Mutation trials on a minibinder against TsaE

The target was the tRNA threonylcarbamoyladenosine biosynthesis protein TsaE from Flavobacteriales.

Target sequence: MEIVIGELSELKAKVTQIIKELPQGLIVVDGAMGAGKTTLIAEICRQLDVTDEPMSPTYPIINEYYSSSYGSIYHIDCYRLESEAEAQNIGMEDYLYSGSYCFVEWADNIKKLLPDNYVRVIVQARENIRIITIDK

Starting binder sequence: MKSKEELIELGKKLIDELVEKYLKEKGITIEEANPIQPIPLGEDVLYVTFNVKSKDYHITFIVKIIQDGNNLTITPKVKKVKK

Backbone model:
């Protein structure tokens, strides 16, 4: 499934459509640096009723939010992760396999830890638009 | 060696035991629960996960099963997050 976001003002309406395709569980969000992955995840989390404003993860690899509707929601950014052993040492598997909404950026850095099946969201920047592909 | 279906049934039984023990020890009553979720990684690793809500907490129960030939390694975990 493919969804086009022509400008930032469309983000909220398009994310409402995207969420209908995102079952609870692990969701890998792929895309180049600056493609808009973190912005997309922040709006998704907001529409999943998290109690705090989602933020781009800068220091902690694992960000944990609470939703009255869905319980714990996780946002994991593997960009600064040095090894899969580091991921195991901090208990990342507990979040990946929690059954909760778990959004992972830069998941190639933890490829061996990923379950057999997960939803993949691909964010592509093309000139002034974003193309969002959902691969189930 | 156990089949995938046999590992799932074992994992569900172990989750039930883990939940019963934990709630009794902590004096916690479950108000809401998701279905128990088996989450496999290949043929030899299985996570069985159960998410519940109590008055004050969201609690995740996980049983990890690693099968190596006829040997099983079973690791239970409980994560509690305050609402």
């Amino acid at each position: 499934m493919e969804i086009v976001i022509g400008e930032l003002s469309e983000l909220k309406a398009k994310v409402t459509q995207i969420i209908k395709e995102l079952p609870q569980g692990l969701i890998v969000v792929d895309g180049a640096m600056g493609a808009g992955k973190t912005t997309l995840i922040a709006e998704i989390c907001r529409q999943l009723d998290v109690t705090d404003e989602p933020m781009s993860p800068t220091y902690p690899i694992i960000n944990e939010y609470y939703s009255s509707s869905y319980g714990s929601i996780y946002h994991i950014d593997c960009y600064r992760l040095e090894s899969e052993a580091e991921a195991q040492n901090i208990g990342m598997e507990d979040y990946l396999y929690s059954g909760s909404y778990c959004f992972v950026e830069w998941a190639d850095n933890i490829k061996k830890l990923l379950p057999d099946n997960y939803v993949r969201v691909i964010v592509q920047a093309r000139e002034n638009i974003r193309i969002i592909t959902i691969d189930k | 060696m156990k089949s995938k279906e046999e590992l799932i049934e074992l994992g569900k039984k172990l989750i039930d035991e883990l939940v019963e023990k934990y709630l009794k020890e902590k004096g916690i009553t479950i108000e809401e629960a998701n279905p128990i979720q088996p989450i496999p990684l290949g043929e030899d690793v299985l996570y069985v996960t159960f998410n519940v809500k109590s008055k004050d907490y969201h609690i995740t129960f996980i049983v990890k099963i690693i099968q190596d030939g006829n040997n099983l390694t079973i690791t239970p975990k409980v994560k509690k997050v305050k609402k």

Every structure here was a prediction, and every statement about binding was inferred from those predictions, with nothing measured.

The first trial was Asn51→His, in the binder's third strand. The predicted binding call against the target was a large loss. Asn51 had made a hydrogen bond to the backbone of Ser98, in a target loop, whereas the mutant could not be placed on the target with confidence. Histidine can also donate a hydrogen bond, so the old contact alone did not explain the result. The starting design remained the reference.

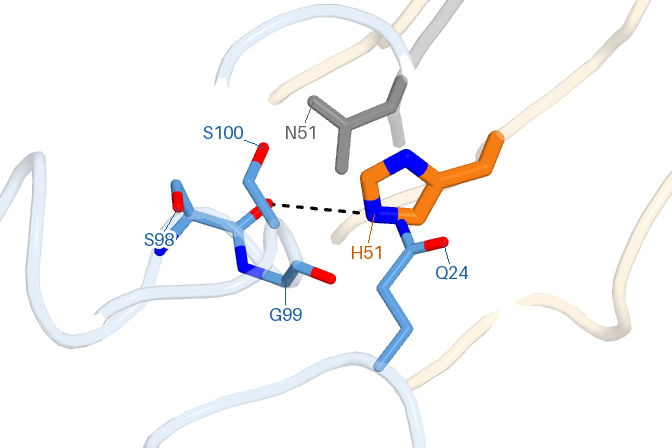
Asn51→His near target Gln24, Ser98, Gly99 and Ser100, with the old side chain in gray, the new one in orange and the target's residues in blue. Throughout, dashed lines are the polar contacts of just the one model drawn; some don't hold up in repeat predictions, and the text doesn't count them.

The second trial was Ile62→His, in the fourth strand. What this variant did to predicted binding, relative to the reference, was reduce it sharply. Ile62 had rested against Asp94 of a target helix, and with histidine there no reliable complex emerged. Isoleucine is branched at its beta carbon and suits a strand, so a polar ring may have disturbed either the sheet or its fit to the helix. The mutation was dropped.

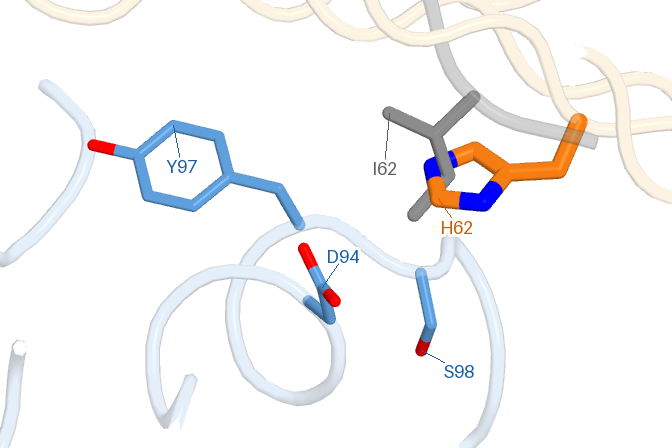
Ile62→His, shown with target Asp94, Tyr97 and Ser98.

The third trial was Lys83→Arg, at the binder's C-terminus. The mutant was expected to bind the target far less avidly than the reference. Lys83 had lain against target Tyr66, while the position of the mutant binder was left uncertain. Arginine keeps the positive charge and often sits well against an aromatic ring, so the contacts offered no clear reason for a change this large. Lysine stayed.

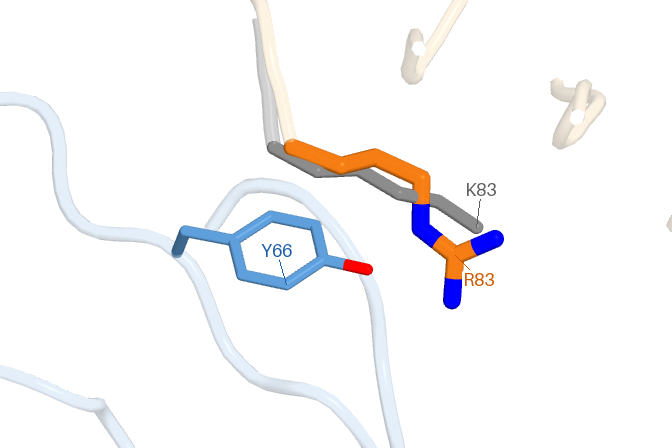
Lys83→Arg beside target Tyr66, with the variant laid onto the earlier design's pose.

The fourth trial was Leu41→Arg, in the second strand. The computed binding call was a large gain. Leu41 had only grazed target Tyr97, Lys112, Leu114, Pro115 and Asp116. Arg41 formed a salt bridge with Glu93, made hydrogen bonds to Tyr97 and the backbone of Leu113, and nestled against Tyr97, Leu113 and Leu114. This site combined nonpolar surface with an acid and other hydrogen-bond acceptors. Arginine probably suited it because its long stem could cover the former while its charged tip reached the latter. The variant became the reference.

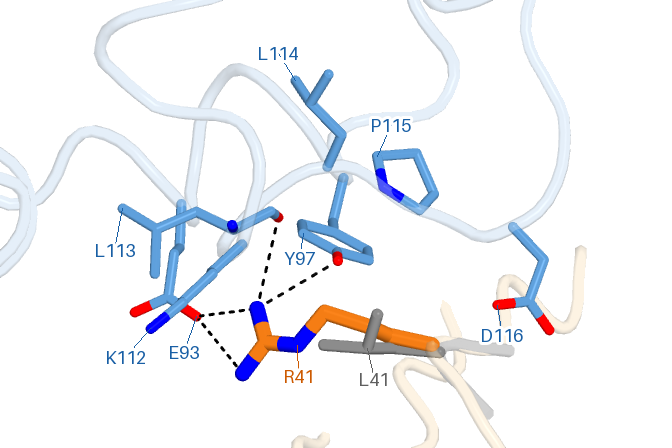
Leu41→Arg among target Glu93, Tyr97, Lys112, Leu113, Leu114, Pro115 and Asp116.

The fifth trial was Lys64→Asp, in the fourth strand. Its modelled effect was to reduce binding greatly relative to the reference. The binder's Lys64 had formed a salt bridge with target Glu93, and the aspartate variant had no dependable binding pose. The mutation put a short acid where a long base had faced an acidic helix, so attraction had plausibly turned into repulsion. It was not kept.

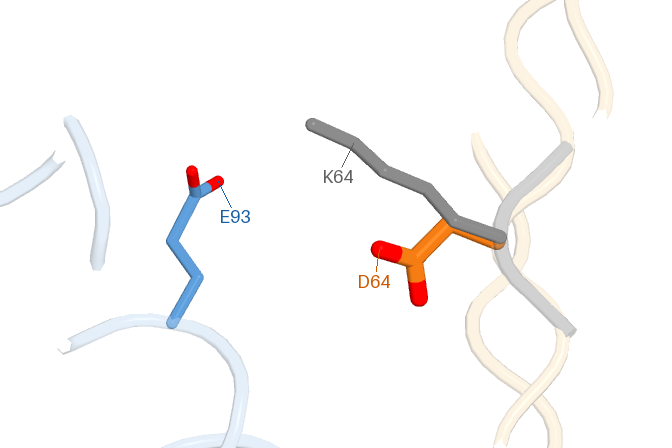
Lys64→Asp near target Glu93, with the variant laid onto the earlier design's pose.

The sixth trial was Asn51→His again, now in the binder carrying Arg41. This mutant was predicted to bind the target more avidly than the reference. His51 retained the hydrogen bond that asparagine had made to the backbone of target Ser98, added one to Gln24, and laid its ring against Gly99 and Ser100. Elsewhere, binder Asn34 gained a hydrogen bond to Gln24, Tyr47 to Asp94, and His58 to the Ser68 backbone. The bond from binder Thr49 to the Tyr97 backbone disappeared, as did the packing of Lys77 against Asp94 and of Lys83 against Tyr66.

The only sequence difference from the first trial was Arg41. One reading was that arginine anchored the complex well enough for the histidine's broader contact with the loop to pay off. The reference now carried Leu41→Arg/Asn51→His.

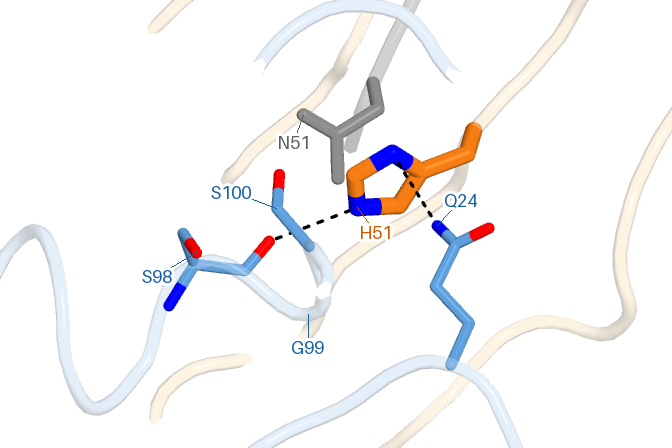
Asn51→His in the sixth trial, shown with target Gln24, Ser98, Gly99 and Ser100.

The seventh trial was Arg41→Asn. The binding call from the prediction was a large loss. Asn41 still touched target Tyr97 and made a hydrogen bond to it, but gave up the salt bridge with Glu93 and all of arginine's contact with Leu113. Binder Tyr47 also lost its hydrogen bond to Asp94, while His58 gained one to the Ser67 backbone. A short, neutral amide apparently could not span this site, and holding Tyr97 alone did not seem to be enough. Arg41 was retained.

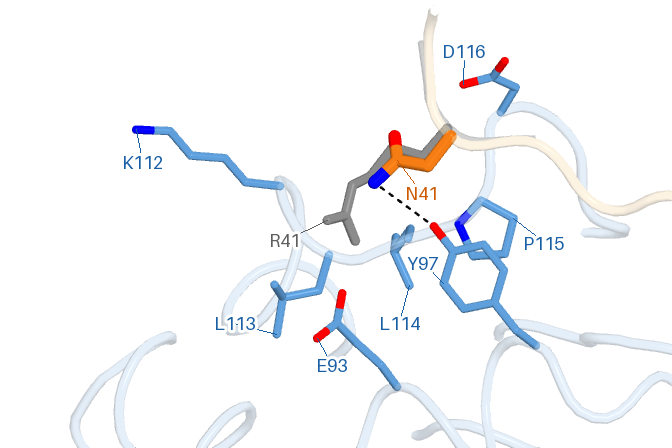
Arg41→Asn, with target Glu93, Tyr97 and the stretch from Lys112 to Asp116.

The eighth trial was His58→Phe, in the fourth strand. What the variant did to computed binding, relative to the reference, was improve it. His58 had made a hydrogen bond to the backbone of target Ser68 and leaned against Ser69, Tyr70 and Gly71. Phe58 could not make that bond, but it kept the packing and extended it to Tyr66 and Ser68. This turn between target strands seemed to reward coverage by a nonpolar ring more than a polar contact, perhaps because a hydrogen bond at the surface must compete with water. Phe58 joined Arg41 and His51 in the reference.

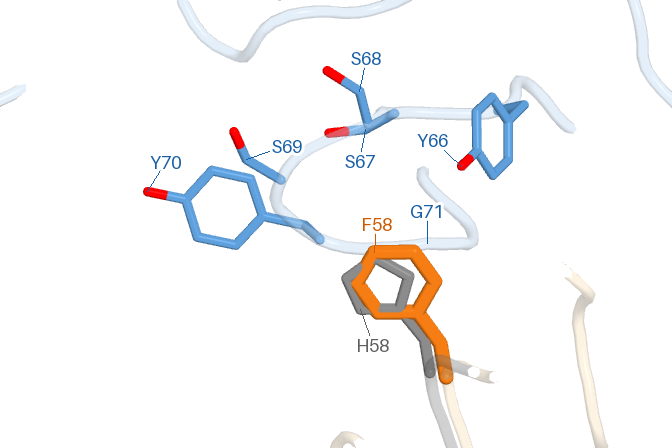
His58→Phe next to the target segment from Tyr66 to Gly71.

The ninth trial was Arg41→Glu. The mutant was expected to bind far more weakly than the reference. Arginine had tied together target Glu93, Tyr97, Leu113 and Leu114, and with glutamate no trustworthy arrangement of the two proteins was found. A negative side chain would probably be repelled by Glu93, and it could not donate a hydrogen bond to the Leu113 backbone. Together with leucine and asparagine, this pointed to a need for both reach and positive charge. The reference was unchanged.

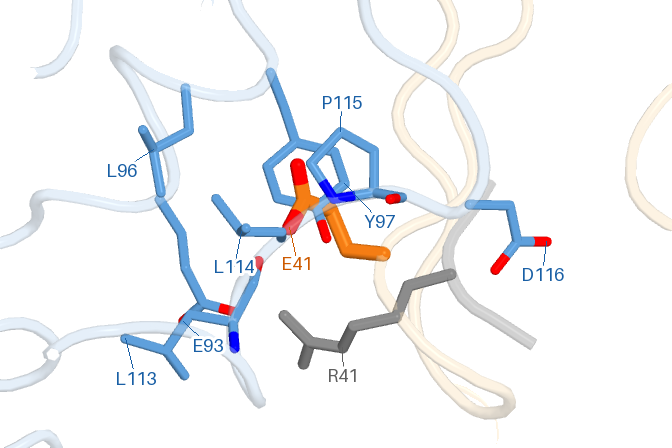
Arg41→Glu laid onto the earlier design's pose, with target Glu93, Leu96, Tyr97 and Leu113 to Asp116.

The tenth trial was Lys79→Tyr, in the fifth strand. The modelled binding call was a large loss. Lys79 had formed a salt bridge with target Glu64, whereas Tyr79 made a hydrogen bond to Asp94 instead. Binder Thr49 regained its bond to the Tyr97 backbone, but hydrogen bonds from binder Asn34 to Gln24, Arg41 to Tyr97 and Tyr47 to Asp94 were lost. The neutral hydroxyl seemed a poor substitute for the charge pair, and the bulky ring may have shifted the rest of the interface. Lys79 stayed.

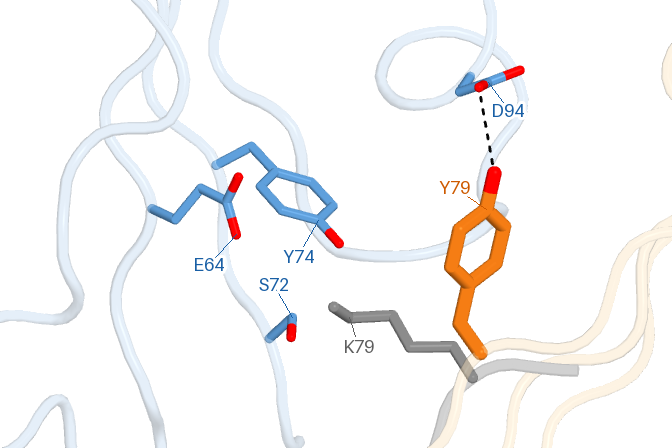
Lys79→Tyr, shown with target Glu64, Ser72, Tyr74 and Asp94.

The eleventh trial was Gly42→Ser, in the loop after the second strand. Its predicted effect, relative to the reference, was to weaken binding greatly. The Gly42 backbone had made a hydrogen bond to target Asp116, while Ser42 had no lasting contact with the target. Asp116 also lost its salt bridge with binder Lys4 and its backbone pairing with Pro40, and Arg41 lost its bond to Tyr97. New hydrogen bonds ran from binder Arg41 to the Lys112 backbone, Tyr47 to Glu93, and His51 to the Gly99 backbone. Glycine can take backbone angles that are costly for other residues, and even a small side chain may have reshaped the loop enough to release Asp116. The mutation was discarded.

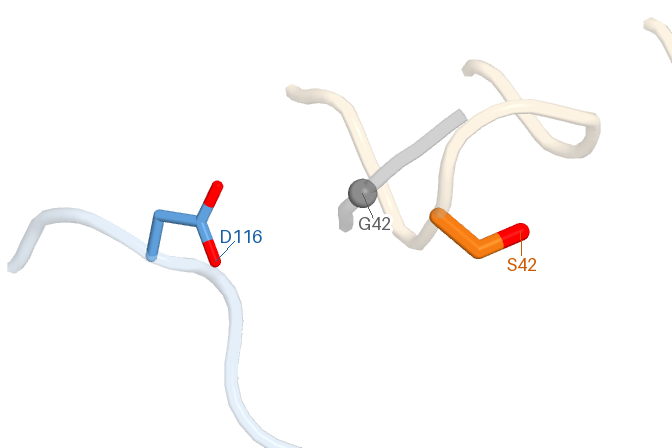
Gly42→Ser near target Asp116.

The twelfth trial was Lys4→Arg, in the binder's first helix. The mutant was predicted to bind the target about as well as the reference did. Both lysine and arginine formed a salt bridge with target Asp116. The site appeared to accept either long, positive side chain, and the larger head of arginine found no additional partner. Lys4 was left in place.

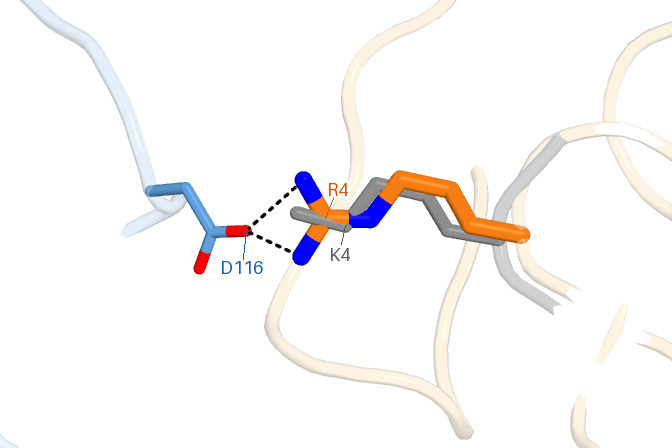
Lys4→Arg, shown with target Asp116.

The thirteenth trial was Thr49→Leu, in the third strand. The computed call for binding was a large loss. Thr49 had sat against target Ser98, whereas Leu49, although bigger, only brushed Tyr97, Ser98 and Gly99. Binder His51 lost contact with Ser100, and the hydrogen bonds from Asn34 to Gln24 and Tyr47 to Asp94 disappeared. In exchange, binder Arg41 reached Pro115 and Lys64 formed a salt bridge with Glu93. A compact, polar side chain probably let the strand lie closer to this loop than leucine allowed. Threonine was kept.

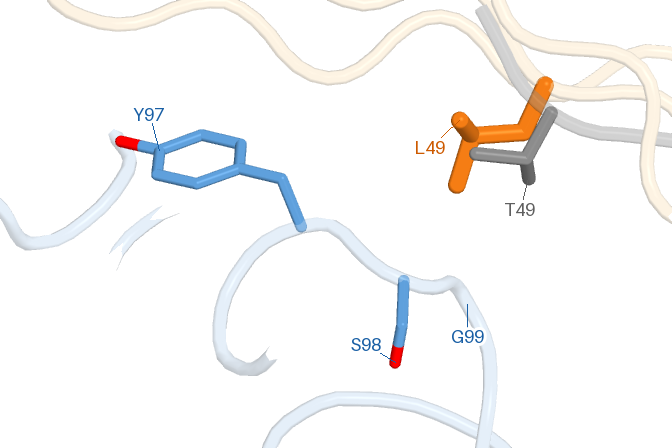
Thr49→Leu, with target Tyr97, Ser98 and Gly99.

The fourteenth trial was His51→Asn, a return to the starting residue. What this did to predicted binding, relative to the reference, was reduce it. Asn51 preserved the hydrogen bond to the backbone of target Ser98 but lacked histidine's contact with Gly99 and Ser100, and binder Phe58 lost touch with Ser68. This agreed with the sixth trial and suggested that, with Arg41 present, the ring contributed useful packing beyond the hydrogen bond. His51 remained.

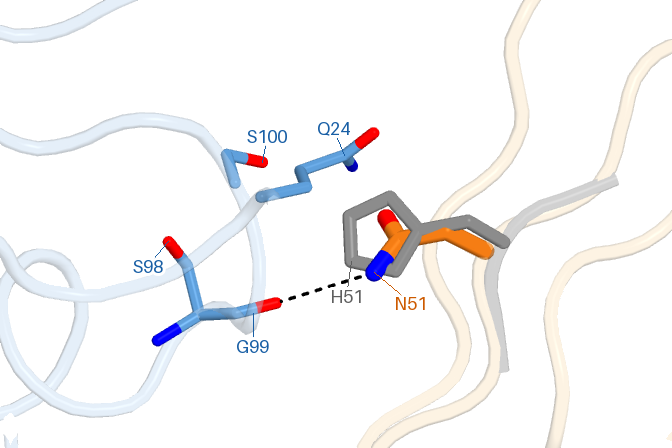
His51→Asn, shown with target Gln24, Ser98, Gly99 and Ser100.

The fifteenth trial was Phe58→Trp. The mutant was expected to bind the target less avidly than the reference. Trp58 kept phenylalanine's contacts with target Tyr66, Ser69, Tyr70 and Gly71, but not with Ser68. Binder Lys53 lost its hydrogen bond to the Ser69 backbone and Asn34 its bond to Gln24, while Tyr47 came up against Glu93. The larger ring reached no new target residue and may have nudged the turn away from the binder. Phe58 was retained.

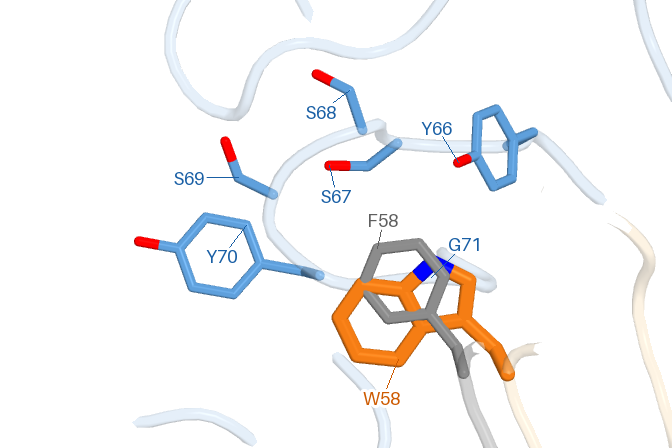
Phe58→Trp next to target residues Tyr66 to Gly71.

The sixteenth trial was Val45→Glu, in the third strand. The predicted binding call was a large loss. Neither valine nor glutamate made sustained contact with the target, and the only contact lost was the hydrogen bond from binder Tyr47 to Asp94. Direct contacts therefore explained little. Replacing a good strand-forming residue may have unsettled the sheet, or the added negative charge may have been unfavorable toward an acidic target surface. The mutation was not carried forward.

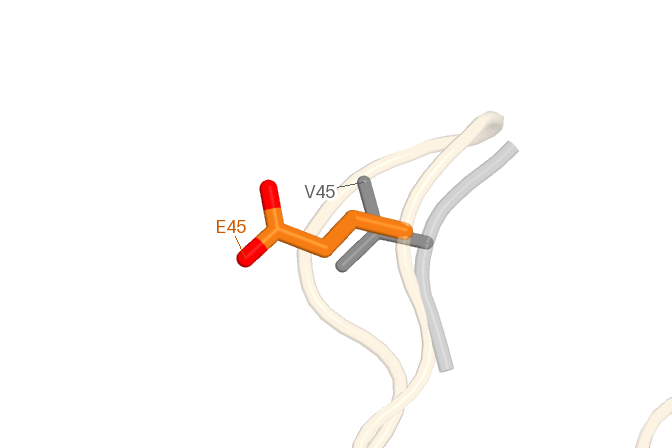
Val45→Glu with the old binder laid onto the new pose, and no target residue close enough to be drawn.

The best design overall was the reference established in the eighth trial, Leu41→Arg/Asn51→His/His58→Phe. It was predicted to bind far better than the starting design, and its interface was modelled with confidence.

Final binder sequence: MKSKEELIELGKKLIDELVEKYLKEKGITIEEANPIQPIPRGEDVLYVTFHVKSKDYFITFIVKIIQDGNNLTITPKVKKVKK

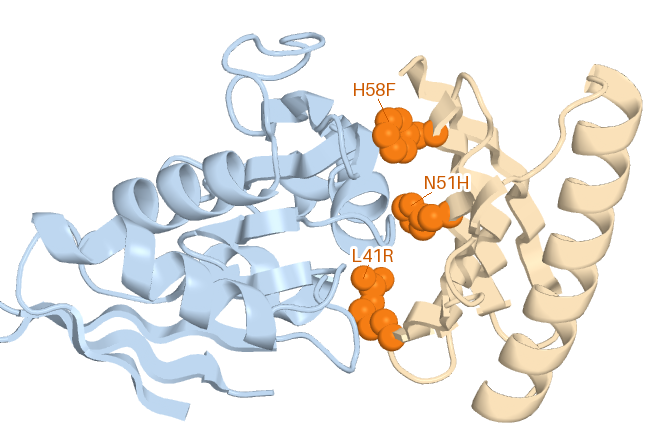
The whole final complex, with the target in pale blue, the binder in pale orange and the side chains that differ from the start as orange spheres.

For this target, the predictions favored above all a long, positive side chain at binder position 41, where arginine joined target Glu93, Tyr97, Leu113 and Leu114. Leucine, asparagine and glutamate all did far worse there. Binder Ile39 and Tyr47 also covered Tyr97, with Tyr47 making a hydrogen bond to Asp94. Other target acids were met by basic residues: Glu64 by Lys79, Asp94 by Lys77, and Asp116 by either lysine or arginine at position 4. Asp116 was also held by the backbone of binder Pro40 and Gly42, and the predictions favored keeping that glycine.

At the target's serine-containing loops, the predictions favored close fit over bulk. That meant a compact threonine at binder position 49 against Ser98, histidine at 51 against Ser98 to Ser100 provided Arg41 was present, and phenylalanine at 58, ahead of histidine or tryptophan, over the turn from Tyr66 to Gly71. They disfavored acids at binder positions 41, 45 and 64, the loss of Lys79's charge to tyrosine, and larger side chains at 42 and 49. Histidine at 62 and arginine at 83 also fared poorly, but they were tried only in the starting design, and position 51 showed how much an outcome could depend on the rest of the binder.